The target, a Sphingobium protein of the SOS response-associated peptidase family: MAEIEMIEAVWGSNPRFADGVRYEFIRSEGRQFPGHRCLVAASEFHIRNGEKKFRAFREDGNFFYLAAIWEPAMGEWPVSYRIITLDANPDVIRYQARHGAIIERRDAQKWLDFAVPEAELLVTPPADIFTVEEILTKPVQTSLAF

The starting minibinder, 72 residues long: MDDFFELVGIYFEKNGKPVRFNPDSEKTIPEDMDELVKLLEKNGYELSDEKPEYKWAIIFTTKEDAEEIRKQ

In silico complex, binder last:
Amino acid sequence: MAEIEMIEAVWGSNPRFADGVRYEFIRSEGRQFPGHRCLVAASEFHIRNGEKKFRAFREDGNFFYLAAIWEPAMGEWPVSYRIITLDANPDVIRYQARHGAIIERRDAQKWLDFAVPEAELLVTPPADIFTVEEILTKPVQTSLAF
Amino acid sequence: MDDFFELVGIYFEKNGKPVRFNPDSEKTIPEDMDELVKLLEKNGYELSDEKPEYKWAIIFTTKEDAEEIRKQ
């Protein structure tokens, strides 16, 4: 089993060398990931649906791992990563169609070591892994007089 | 209007600067938040309440890939 190390990386590819586009995601469908695999720890992710914003998180407050690929530093842009995405699970699907591929802790080494076919790991997870809540923002009222 | 998700990670800083380093490795990935935080603190990181200006994260990869990254 490979030793695991931590690296600082910026989310999103270098826009200067990626057709002017900063790619933060890469779809899993129709693709293979034979190298540059990594995992990203996150406590939550945010979803925009119209003018509303939602947070998705684990009820126990723990973090989760997202499958990703890293890309080398280029020019002034540091080493970066892109989140692998797939069809959203039942917790998230009614808010948006996709989310990042979740890698369970017990599968983390398998992902990084290429130990199993990636189709076994890059799967939409079952229901009841995320709690989804609306993030409420109050408008600032700056000039209302009566 | 964006219809993609926005990742909110666990934010860390080290002496106010991005630092390339090879932390003292654990051969296992952290099981929970407490282990993750302890691992990062052992390596000189501090938890932060503030989202950084750049969307930085700590990624976990193999030693071989980490060595390749550090050559850059």

The site has several parts. The binder's third strand pairs with the target strand running from Glu5 to Ala9. Its N-terminal loop lies against target Trp11, Phe25 and Phe45, while its middle loop and first helix reach target Met6, Phe63, Tyr65 and Arg105. All structures and changes in binding described here are computed predictions, not experimental observations.

## Mutant 1: D3L + F5Y

Binder Asp3 only grazes the target, whereas Phe5 nestles among target Phe25, Phe45, Ile83, Thr85, His99 and Gly100. By the score, the mutant is level with the baseline, our best design so far. Leu3 meets target Gln96 and Arg98. Tyr5 leaves Ile83 and Thr85 but hydrogen-bonds to the Gly100 backbone, so gains may offset losses.

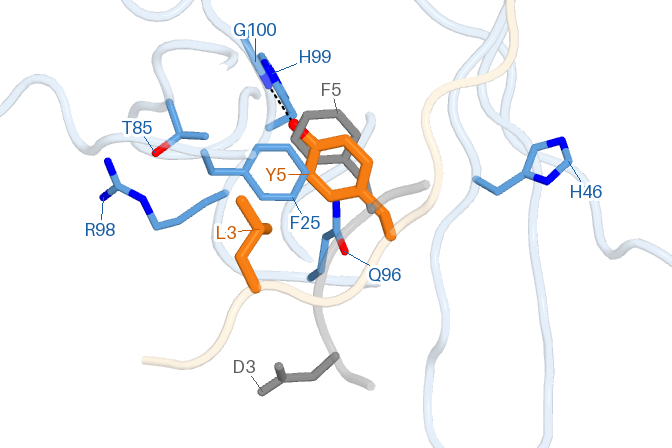
D3L + F5Y near target Phe25, Gln96, Arg98 and Gly100, with old side chains gray, new ones orange and target residues blue. These views use one predicted model apiece and draw its polar contacts as dashes; a bond that most other predictions lack is treated as absent in the text.

## Mutant 2: E26S + E31D

Binder Glu26 brushes target Ile4, and Glu31 forms a salt bridge with target Arg105. The score is essentially unchanged. Ser26 makes no lasting contact, and the shorter Asp31 keeps the bridge, so probably little of value is lost.

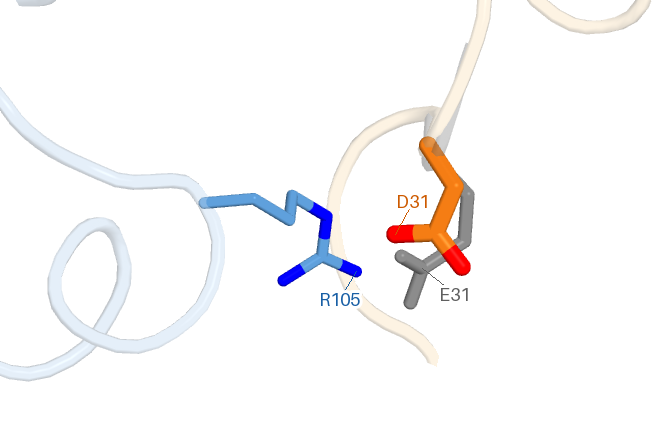
E31D beside target Arg105.

## Mutant 3: P23Q + M33Y

Binder Pro23 rests on target Met6. Binder Met33 touches target Phe63 and hydrogen-bonds through its backbone to Asn62. The result is a tie. Both side-chain contacts disappear, but Tyr33 keeps the backbone bond and binder Asp3 gains a possibly compensating salt bridge to target Arg27.

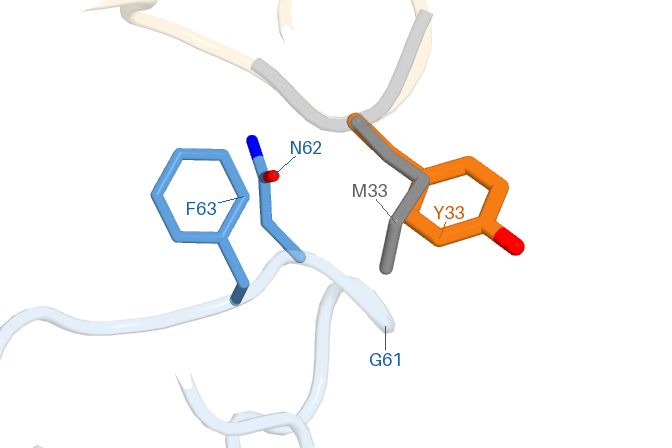
M33Y beside target Gly61, Asn62 and Phe63.

## Mutant 4: F60K + Q72N

Binder Phe60 sits against target Ile4, Met6, Leu39 and Tyr65, and binder Gln72 contacts target Pro72 and Ala73. This mutant is inferior by the score, and its placement is too uncertain to read contacts. Burying lysine's charge in a hydrophobic patch is the likely problem, though Asn72 may contribute.

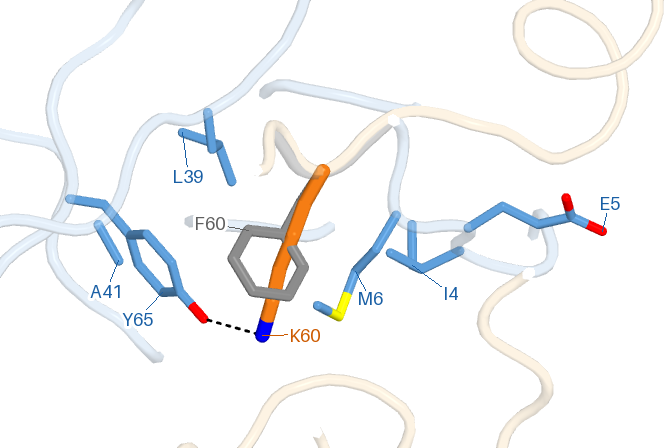
F60K among target Ile4, Met6, Leu39 and Tyr65.

## Mutant 5: K55V + I58K

Binder Lys55 meets target Trp11 through both backbone bonding and packing, while Ile58 lies over target Met6 and Glu8. The score rates the pair inferior, and no reliable binding arrangement emerges. Lysine may suit Met6 poorly, but the swaps cannot be separated.

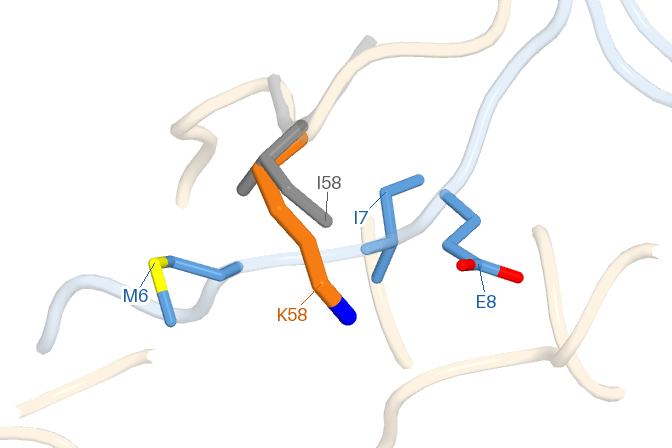
I58K near target Met6, Ile7 and Glu8.

## Mutant 6: F5A + E68D

Binder Phe5 fills the pocket by target Phe25 and Phe45, and Glu68 leans on target Trp70. The mutant is on a par with the baseline. Asp68 hardly reaches Trp70, and Ala5 moves toward target His46 and Arg48. Neighbouring binder Phe4 takes over contacts with Phe45, His99 and Gly100, which probably masks the missing ring.

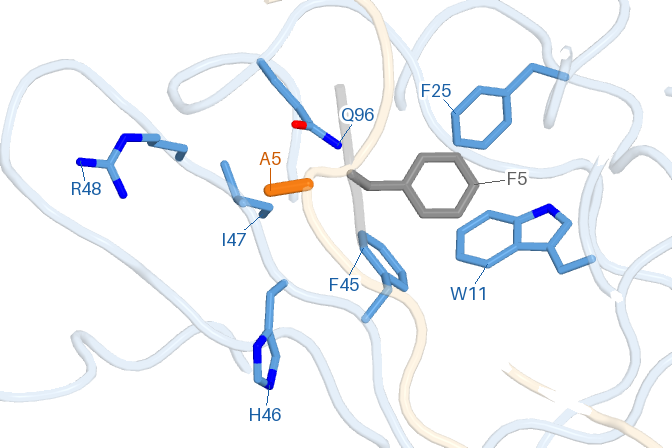
F5A near target Phe25, Phe45, His46 and Arg48.

## Mutant 7: V19R + Q72Y

The backbone of binder Val19 hydrogen-bonds to target Glu8. Binder Gln72 touches target Pro72 and bonds to the Ala73 backbone. Again the score barely moves. Arg19 preserves a bond that needs no particular side chain, and Tyr72 trades its hydrogen bond for packing on Ala73.

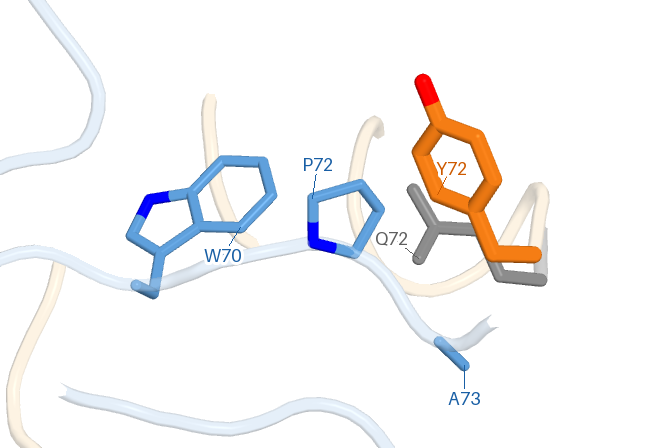
Q72Y beside target Trp70, Pro72 and Ala73.

## Mutant 8: I29M + F60W

Binder Ile29 contacts target Ile4, Tyr65, Arg105 and Ala108, adjoining the patch under binder Phe60. The mutant is superior by the score and becomes the baseline. Both replacements keep the old contacts, with Met29 adding target Leu39 and Trp60 adding Ala41. Fuller hydrophobic coverage is a plausible reason, from either swap or both.

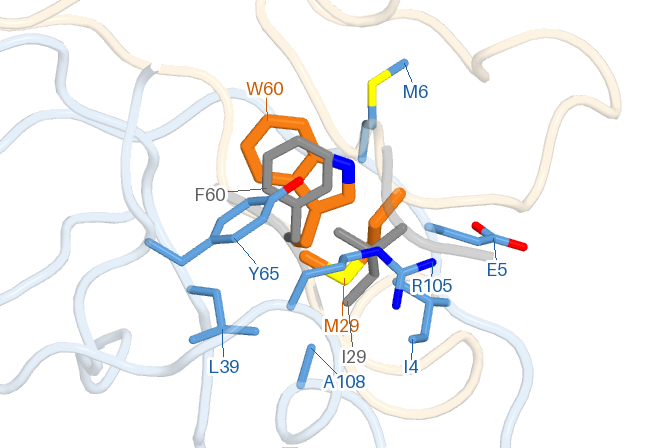
I29M + F60W against target Ile4, Met6, Leu39, Tyr65 and Arg105.

## Mutant 9: K27F + E31M

Binder Lys27 forms a salt bridge with target Glu3, and Glu31 now simply rests against target Arg105. Neither design has the edge by the score. Phe27 turns to target Ile4 and Met6, while Met31 stays on Arg105. Nonpolar contact apparently serves about as well as charge here.

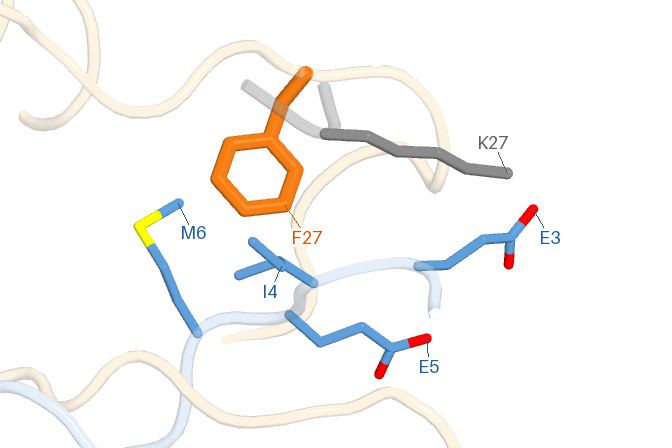
K27F near target Glu3, Ile4 and Met6.

## Mutant 10: P30Y + K55Y

Binder Pro30 touches target Phe63 and bonds through its backbone to Tyr65. Binder Lys55 holds target Trp11 and pairs with Glu24. This mutant is far superior by the score, and both swaps are carried forward.

The binder shifts on the target. Tyr30 has no persistent contact, and Tyr55 keeps Trp11 but loses the salt bridge. Elsewhere, binder Leu7 reaches target Phe45 and binder Pro23 reaches Ala41. The new tyrosines' own contacts do not explain the gain, which may come from the repositioning.

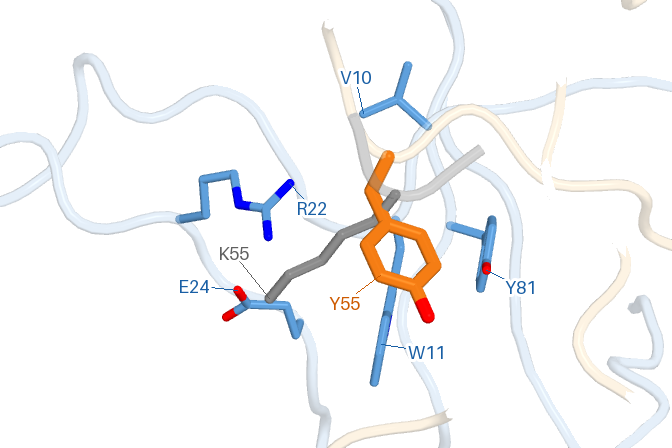
K55Y near target Trp11, Arg22 and Glu24.

## Mutant 11: P23A + I59L

Binder Pro23 now lies on target Ala41 and Ala42. Binder Ile59 pairs with the target's Ile7 backbone and touches Ile7, Ala9, Cys38 and Tyr81. The swaps prove inferior by the score. Ala23 slides from Ala41 toward Ser43, while Leu59 retains its partners. Contacts say little here, though leucine generally favors strands less than isoleucine does.

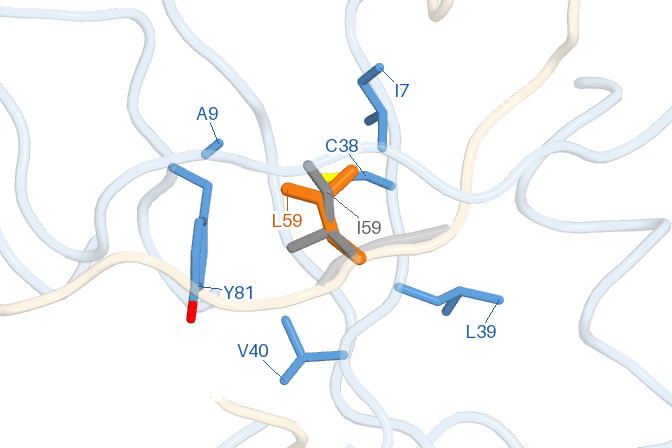
I59L among target Ile7, Ala9, Cys38 and Tyr81.

## Mutant 12: D2N + L40M

Binder Asp2 skims target Gln96, and Leu40, in the first helix, contacts target Met6. The score shows no real difference. Asn2 hydrogen-bonds to Gln96 and Met40 stays on Met6, but lost contacts with target Ala2, Glu3 and Val10 may cancel any benefit.

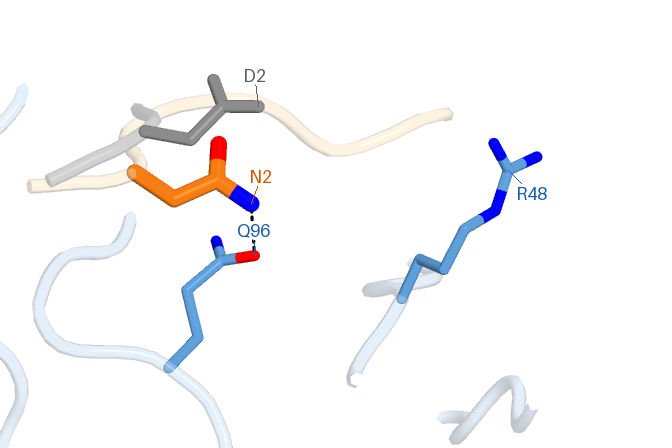
D2N near target Arg48 and Gln96.

## Mutant 13: F5Y + I58F

In this baseline, binder Phe5 is enclosed by target Trp11, Phe25, Phe45, Leu66, Ile83, His99 and Gly100, and Ile58 touches target Met6. The mutant is far inferior by the score. Tyr5 retains only Phe25, binder Asp3 loses its bridges to target Arg27 and Arg98, and Phe58 adds Glu8. Since F5Y was tolerated in mutant 1, either the shifted arrangement leaves no room for a hydroxyl or Phe58 is costly.

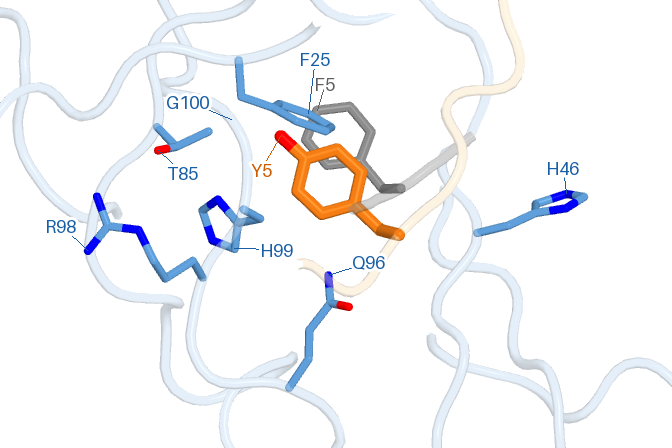
F5Y near target Phe25, His99 and Gly100.

## Mutant 14: D32N + T62Y

Binder Asp32 touches target Phe63 and forms a salt bridge with Arg105. Binder Thr62 fits against target Ala2 and Leu112. By the score the pair is greatly inferior, and the model cannot place the binder with confidence. The lost charge, crowding by tyrosine, or both could be responsible.

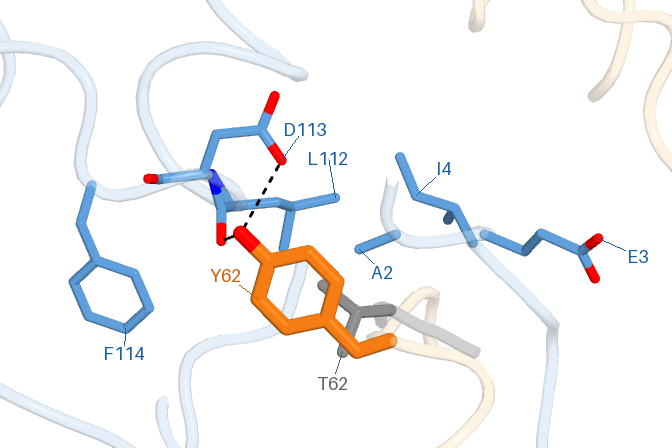
T62Y near target Ala2, Glu3 and Leu112.

## Mutant 15: F5I + D24T

Binder Phe5 occupies its aromatic pocket, and the Asp24 backbone bonds to target Ser43. The score finds this mutant far inferior. Thr24 keeps that bond, but Ile5 reaches only target Phe25 and His99. Unlike in mutant 6, binder Phe4 does not step in, contacting target Ile47 and Arg48 instead. An underfilled pocket is the likelier cause.

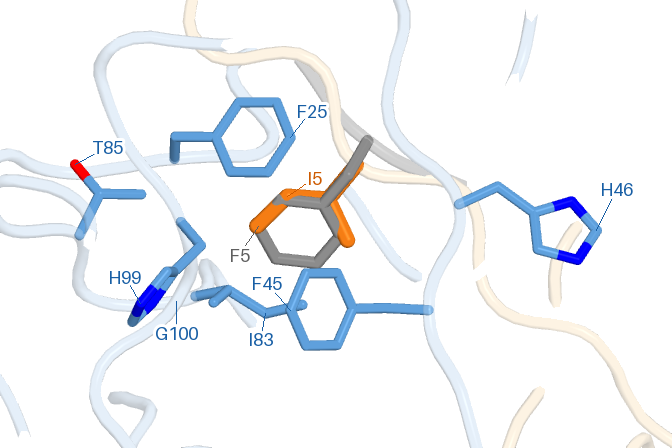
F5I among target Phe25, Phe45, Ile83 and His99.

## Mutant 16: P23I + W60L

Binder Pro23 covers target Ala41 and Ala42, while Trp60 spans target Ile4, Met6, Ala41 and Tyr65. The combination is superior by the score and replaces the baseline. Ile23 extends its contacts to target Ser43 and Phe63. Leu60 gives up Ala41 but keeps the rest, including a backbone bond to Leu39. A smaller residue at 60 may leave room for a larger one at 23, although neither swap is tested alone.

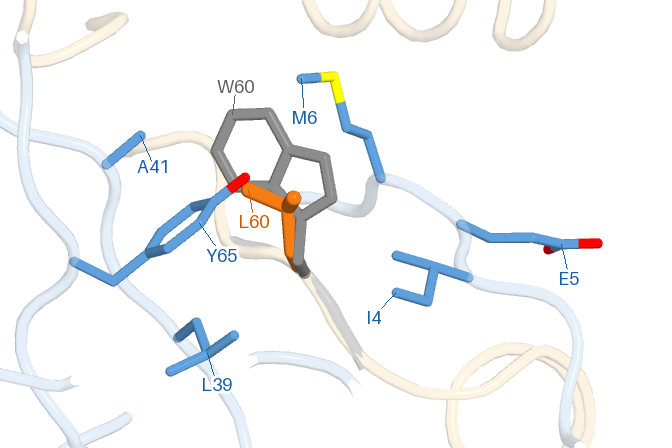
W60L against target Ile4, Met6, Leu39 and Tyr65.

## Mutant 17: L7Y + T61V

Binder Leu7 tucks against target Trp11, Phe45 and Leu66. Binder Thr61 pairs with target Glu5, touches Cys38 and hydrogen-bonds to the Arg37 backbone. This mutant is inferior by a wide margin on the score. Tyr7 leaves the hydrophobic cluster for target Glu44 and His46, and Val61, lacking a hydroxyl, loses the Arg37 bond. Either loss could matter.

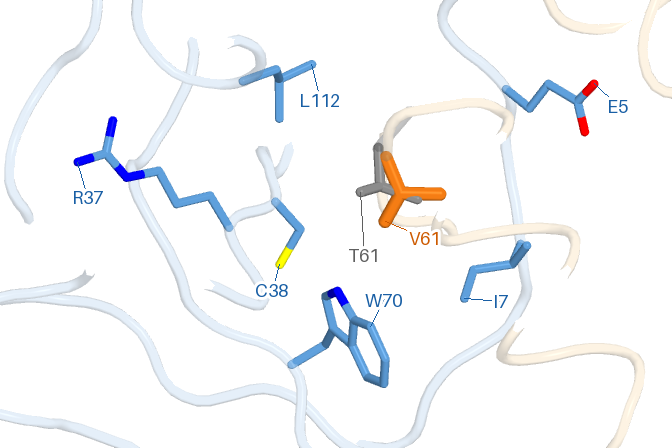
T61V near target Glu5, Ile7, Arg37 and Cys38.

## What this target wants

Mutant 16 is the best design overall, far superior to the start by the score. Relative to the start, it carries P23I + I29M + P30Y + K55Y + F60L.

Its sequence: MDDFFELVGIYFEKNGKPVRFNIDSEKTMYEDMDELVKLLEKNGYELSDEKPEYYWAIILTTKEDAEEIRKQ

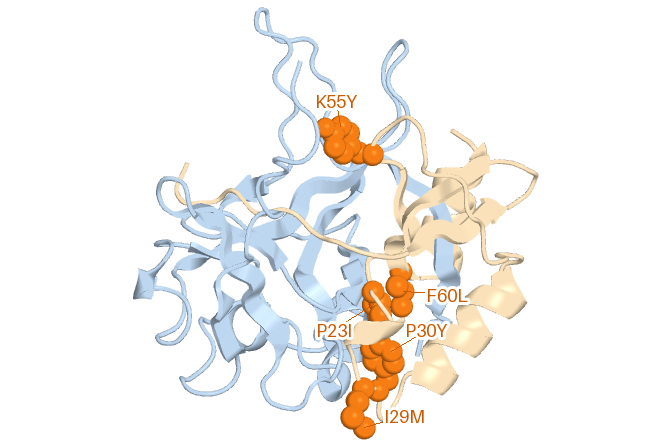
The final complex, with the target pale blue, the binder pale orange and side chains that differ from the start as orange spheres.

The predictions favor a binder strand that pairs with target Glu5 to Ala9 and presents hydrophobic side chains at 58, 59 and 60. Position 60 accepts phenylalanine, tryptophan or leucine against target Ile4, Met6 and Tyr65. They also favor Phe5 and Leu7 in the pocket around target Trp11, Phe45 and Leu66, and Ile23 over target Ala41 and Phe63. Binder Met29, Tyr30 and Tyr55 belong to improved designs, though their individual shares are unknown.

Among the binder's polar residues, the predictions support keeping Thr61 for the target's Arg37 backbone, Asp32 for Arg105, and Asp3 for Arg27 and Arg98. Binder positions 19, 26, 27, 31 and 72 appear more forgiving in the backgrounds tried.

Because every swap comes with a partner, the warnings are inferences. The predictions argue against lysine at 58 or 60, tyrosine at 7 or 62, and replacing Phe5 once it is fully seated in its pocket.